Point mutations in a minibinder against an HTH arsR-type domain-containing protein

The target was an HTH arsR-type domain-containing protein from Thermoprotei.

Target sequence: MDRVNMEKEKTEDFALMAELESFFSALSDSTRLRIVMFLLKNGEASVQEICKRVGKSQPLVSHHMACLKNCGVVKWERKGKNVIYKLNDEHVKEIINEALNHVSLFSNSILSCEIIKEEREDGKE

Starting sequence of the 73-residue minibinder: GPANGEPSKEQLEVAIAELEKEDPTIEGADAAWKKAGFSEKQRDLLAIVAFELPEALKQRVIKELRERLAALQ

Co-folded model of the target and the binder:
């Protein structure tokens, strides 16, 4: 591939950046992150199984599943009368695993700090 | 709760105790953390540690919590 195709790549880069932003935005919520981690470990689950696992209401979980689906994090398929969700593909699984690997190597306290510390940065008040 | 989200000694003790349980349940752990005063966001993150993380990462979080608990004494 030579440089003559740079204009096409720039246009595709803007579209990809929008999709990438949506993807990471979907992961920046603690409930959605919990759902994603469960699907990573369990492989697949119904909305009812997700509700039980995360201890949240079905309307709330259904809303989060729609967000995750629309942002490319999860997909669904129908099995009989049930809808089953899973992570969208192996790339999503690899991204989550690499993020976990990175945070464990870079700063061992980041995860525990987020668990212990309430959102001080949000509280600019 | 503790000023600016810093956990109390009791919150740290409860978090560690639930993470170290041999056979925890999601409902039991969430109830204990809620009673200890953790926010919904904090409980979601604790549940990830307890139920979804690989054991090595879980142990790192427990170690950090123990270091913080020791610093309060």

All structures and binding changes described here were computational predictions rather than measurements.

The first variant carried K41R in helix 3 of the binder. The starting design, which was the initial template, could not be placed reliably on the target, so the partners of K41 were unknown. Against the target, the variant was predicted to perform better than the template. R41 formed salt bridges with target E114 and E119 and packed against the latter, suggesting that its broad guanidinium group helped to settle the binder on this acidic patch. K41R was carried forward.

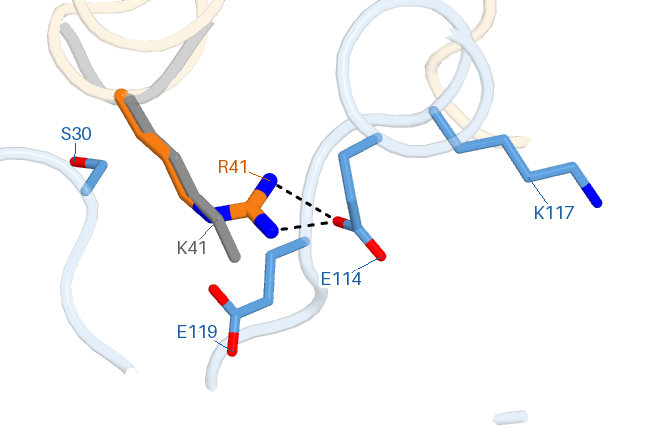
Close-up of K41R, with the old side chain in gray, the new one in orange and target S30, E114, K117 and E119 in blue. Dashes in these pictures mark polar contacts in a single prediction; the text counts only contacts that most of the models share.

L57A shortened a helix 4 leucine that rested against target L100 and S104. Benchmarked against the template, the variant ranked lower for predicted binding and was dropped. It had no well-defined binding mode, perhaps because alanine was too small to supply the nonpolar packing of leucine.

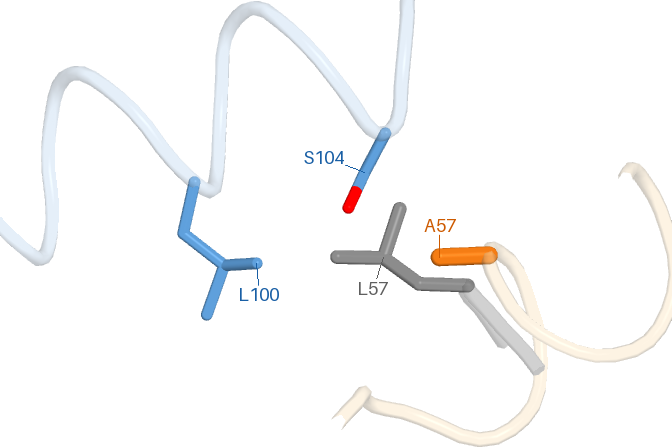
L57A, shown with target L100 and S104.

D44Y replaced a helix 3 aspartate that hydrogen-bonded to target S30 and T31, including the T31 backbone, packed against S30 and R34, and formed salt bridges with R34 and K56. The mutation greatly weakened predicted binding and was not kept. No reliable complex emerged. Tyrosine lacks the charge to pair with the two basic residues and was probably too bulky for this polar site.

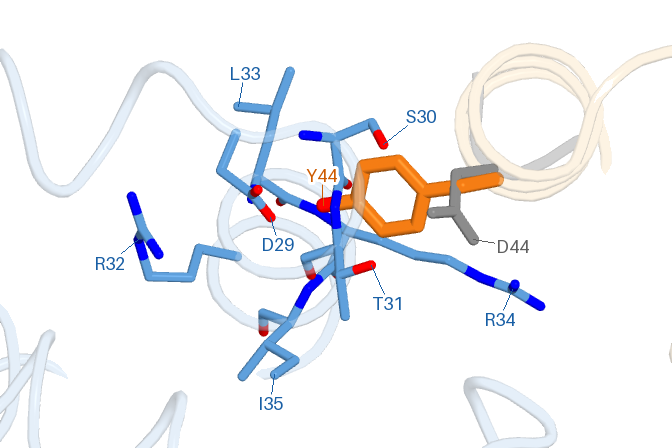
D44Y laid onto the template's pose, with target D29, S30, T31, R32, L33, R34 and I35.

D44W put tryptophan in place of the same aspartate, amid target S30, T31, R34 and K56. With this mutation included, the binder was expected to underperform the template by a wide margin, and the aspartate stayed. The binding mode was again undefined. Both aromatic replacements pointed to a need for a small, negatively charged hydrogen-bond acceptor, although they did not separate size from charge.

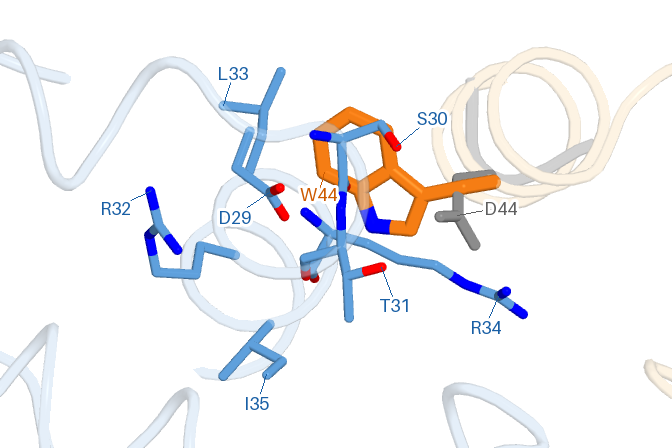
D44W laid onto the template's pose, with target residues D29 through I35.

E64M changed a helix 4 glutamate that lay against target S112. The variant performed better than the template in the predictions and replaced it. M64 packed against target S107 and N108, while binder R41 gained contact with target S30 and binder L57 loosened from target S104. The glutamate had made no salt bridge to the target, so an uncharged side chain may have been easier to bury against this neutral stretch.

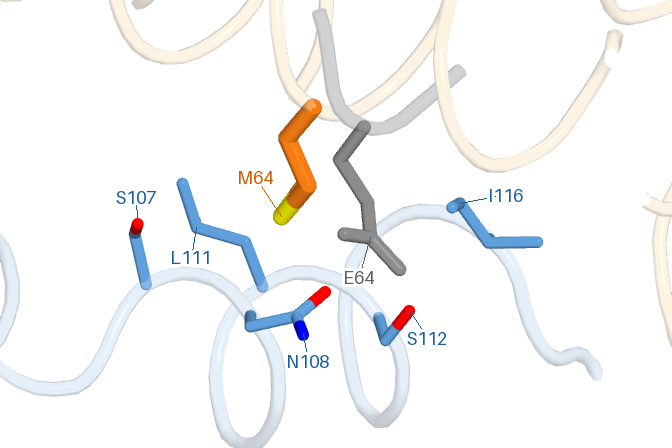
E64M, shown with target S107, N108, L111, S112 and I116.

P7M/R41K altered a loop proline that contacted target I116 and restored lysine at position 41. In the template, R41 lay against target S30, hydrogen-bonded to the backbone of E114 and K117, and formed salt bridges with E114 and E118. The variant ranked about equally with the template for computed binding and was not adopted. M7 met target L111, binder K41 kept only the S30 contact, and binder M64 lost target N108. Unless M7 compensated, the polar contacts of the arginine mattered less in this background than the earlier gain had suggested.

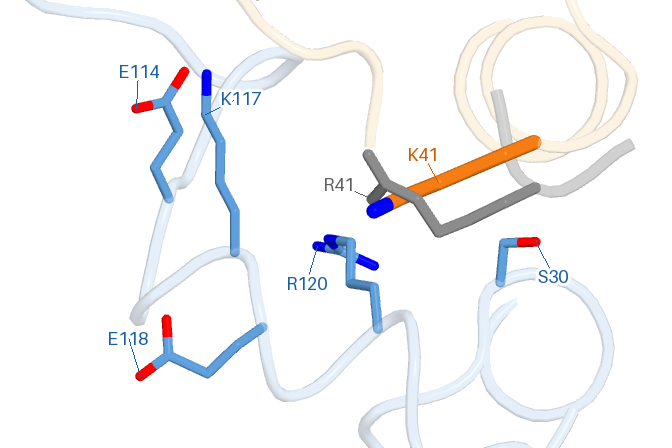
R41K from P7M/R41K, shown with target S30, E114, K117, E118 and R120.

N4I/L57P changed a loop asparagine with no stable partner and the helix 4 leucine, which by then only grazed target L100 and S104. The pair sharply weakened modelled binding and was discarded. I4 packed against target R120, and P57 made marginal contact with target S104. Proline may have distorted helix 4, since it cannot donate a backbone hydrogen bond, but neither mutation was examined alone.

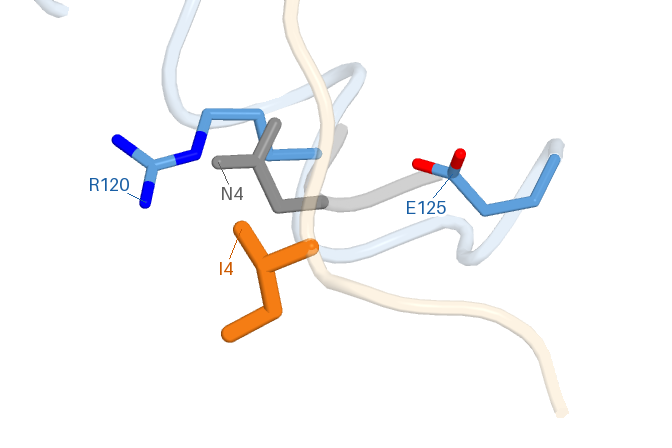
N4I from N4I/L57P, shown with target R120 and E125.

V49W enlarged a helix 3 valine that lightly contacted target I115. With tryptophan there, the binder was predicted to track the template closely, and valine was retained. W49 packed against target L111 and I115. There appeared to be room for a large ring, but the added hydrophobic contact brought no evident benefit.

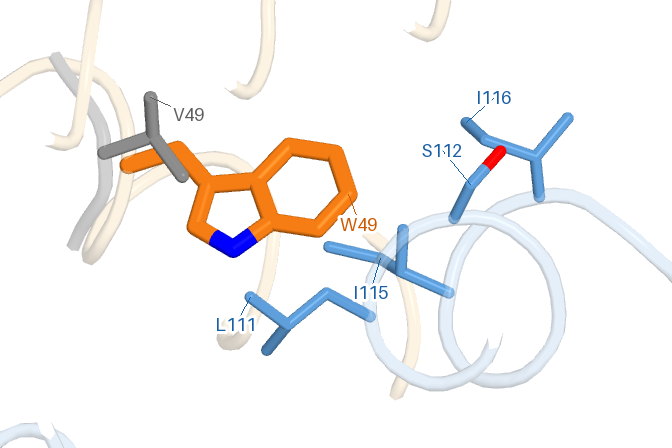
V49W, shown with target L111, S112, I115 and I116.

I26K/R41H replaced a helix 2 isoleucine that leaned on target R53, together with the arginine that engaged target S30, E114, K117 and E118. Against the target, the variant was computed to perform far worse than the template and was set aside. It could not be positioned with confidence. Lysine may have been repelled by target R53, and the shorter, mostly neutral histidine may have suited the acidic patch poorly. The two effects could not be separated.

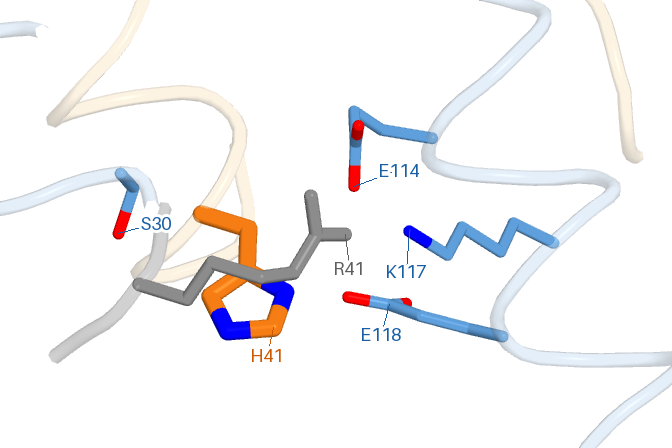
R41H from I26K/R41H, shown with target S30, E114, K117 and E118.

L45K/L57H exchanged two leucines: L45 in helix 3 packed against target E114 and I115, and L57 in helix 4 brushed target L100 and S104. Compared with the template, the variant ranked far lower for predicted binding, and both leucines were kept. No dependable binding mode was found. Polar side chains may have disrupted packing at the interface or within the binder, although the share of each mutation was unknown.

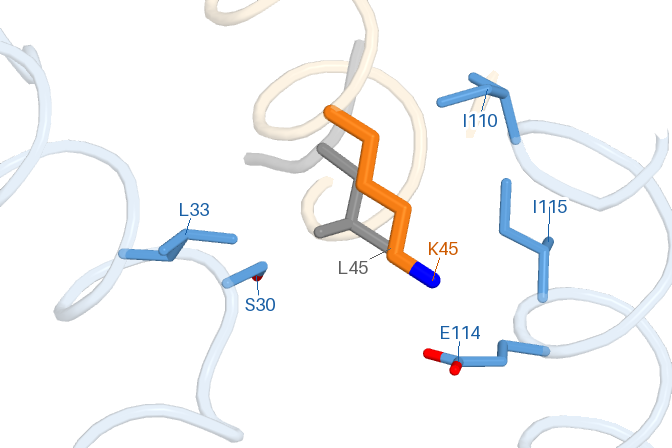
L45K from L45K/L57H, shown with target S30, L33, I110, E114 and I115.

A3E/I48V changed a loop alanine without persistent target contacts and trimmed a helix 3 isoleucine seated against target L33, R34 and M37. Together, the mutations greatly weakened predicted binding and were rejected. The placement of the binder became uncertain. Losing one methyl group could have loosened a close fit against the target helix, but an effect of the new charge at position 3 was not excluded.

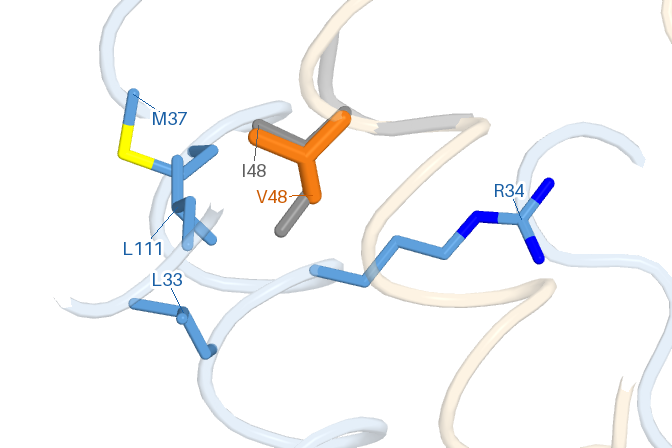
I48V from A3E/I48V, shown with target L33, R34, M37 and L111.

P7M was then examined alone, replacing the loop proline that touched target I116. A binder carrying it was expected to bind much like the template, which stayed unchanged. M7 only skimmed target L111. Binder R41 traded its salt bridge with target E114 for one with E119, and binder S39 lost a hydrogen bond to target E118. The neutral result suggested that P7M had not masked a large cost of R41K in the earlier pair.

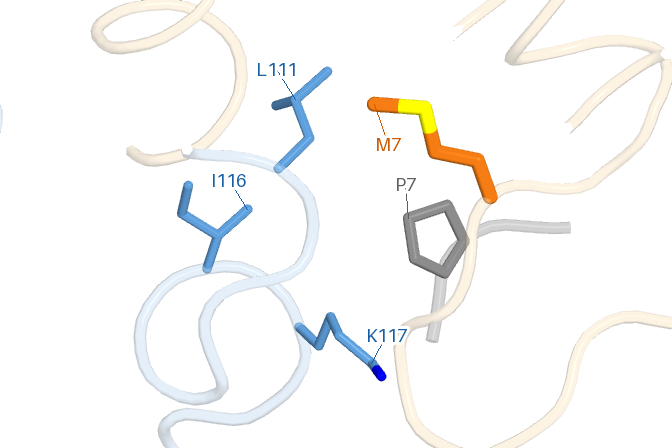
P7M, shown with target L111, I116 and K117.

R60H replaced a helix 4 arginine that packed against target S104. The variant performed on par with the template in the predictions and was not carried forward. H60 kept that packing and added a hydrogen bond to the S104 backbone. The binder shifted, bringing its L53 against target L100 and breaking the bond between its S39 and target E118. These gains and losses may have offset one another.

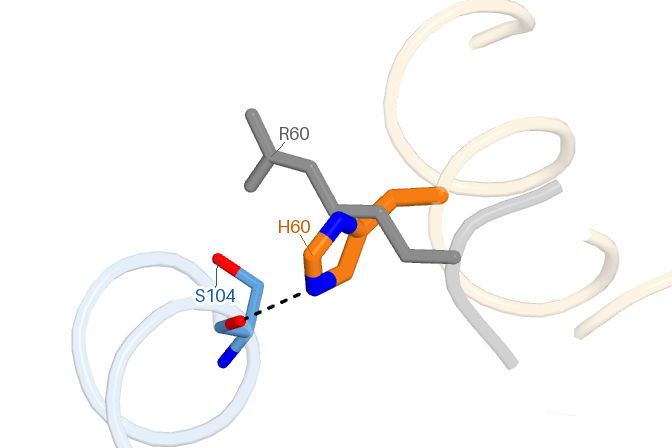
R60H, shown with target S104.

M64Y placed an aromatic ring at the helix 4 position that contacted target S107 and N108. Benchmarked against the template, the variant ranked about equally for modelled binding, and methionine remained. Y64 packed against target S109 and S112 instead. Because methionine had improved on glutamate and tyrosine matched methionine, a sizeable uncharged side chain seemed more important here than a particular shape.

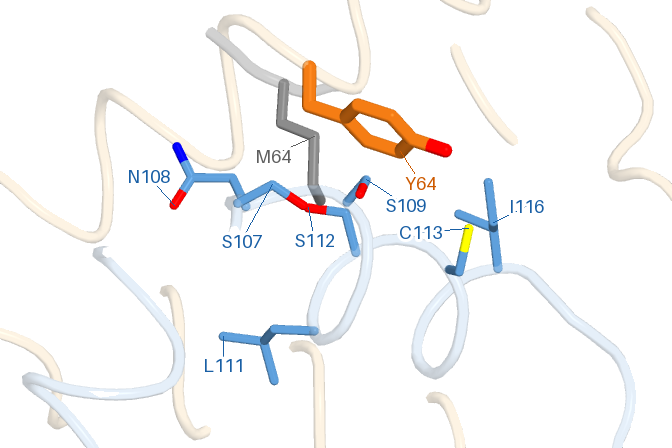
M64Y, shown with target S107, N108, S109, L111, S112, C113 and I116.

R60K/R68Q changed two helix 4 arginines. R60 rested on target S104, while R68 hydrogen-bonded to target S112 and packed against I116. The pair strengthened predicted binding, and the variant became the template. K60 had no lasting target contact, and Q68 just reached target S109. Also lost were the bonds from binder S39 to target E118, binder R41 to target E114, and binder D44 to the target T31 backbone. The contacts did not explain the gain, and neither mutation could be credited individually.

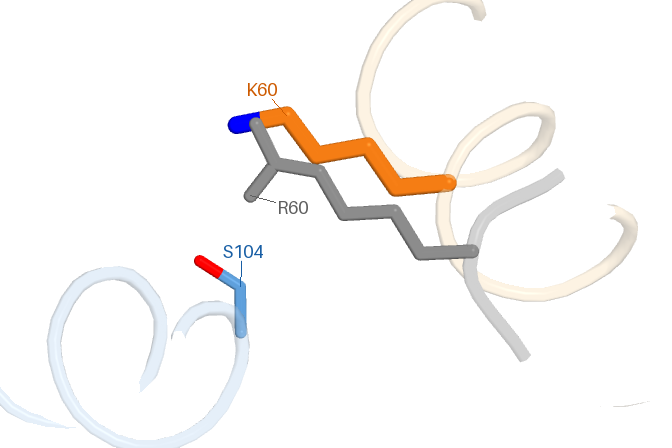
R60K from R60K/R68Q, shown with target S104.

Q42D introduced a negative charge in helix 3, where glutamine had made glancing contact with target L111. With this mutation included, the binder was predicted to outbind the template, and the change was kept. D42 had no stable partner on the target, but the binder shifted and its D44 regained the hydrogen bond to the target T31 backbone. The benefit may therefore have been indirect, arising from a better seating of helix 3.

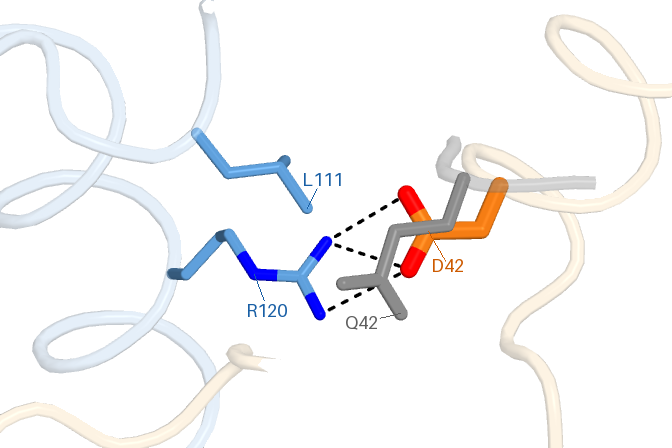
Q42D, shown with target L111 and R120.

The best design overall was K41R/Q42D/R60K/E64M/R68Q. It ranked far above the starting design for predicted binding and had a confidently modelled interface.

Final sequence: GPANGEPSKEQLEVAIAELEKEDPTIEGADAAWKKAGFSERDRDLLAIVAFELPEALKQKVIKMLREQLAALQ

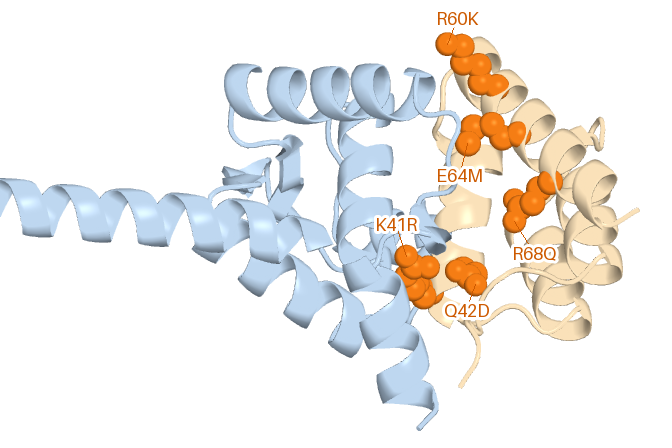
The final complex, with the target in pale blue, the binder in pale orange and side chains that differ from the start as orange spheres.

Taken together, the predictions favored a binder that laid helix 3 against target S30 to K41 and the nearby R53 and K56. This basic surface was matched by acidic side chains. Binder D44 paired with target R34 and K56 and hydrogen-bonded to S30 and T31, binder E40 paired with target K56, and binder E52 paired with target R53 while packing against M37 and F38. Nonpolar side chains completed the fit, with binder I48 on target L33, R34 and M37, binder A47 on target R34, and binder I26 on target R53. The backbone of binder F51 hydrogen-bonded to target K41 and R53. Of these binder positions, only 44 was mutated in isolation.

Elsewhere in the binder, the predictions favored a basic residue at 41, although the arginine ultimately kept only its contact with target S30. They also favored aspartate at 42, methionine or tyrosine at 64, and K60 together with Q68, none of which made steady target contacts in the final complex. Additional contacts alone were thus a poor guide to improvement. The predictions disfavored aromatic residues at 44 and alanine at 57, as well as paired changes that shortened I48, put lysine at 26 or 45, or put proline or histidine at 57.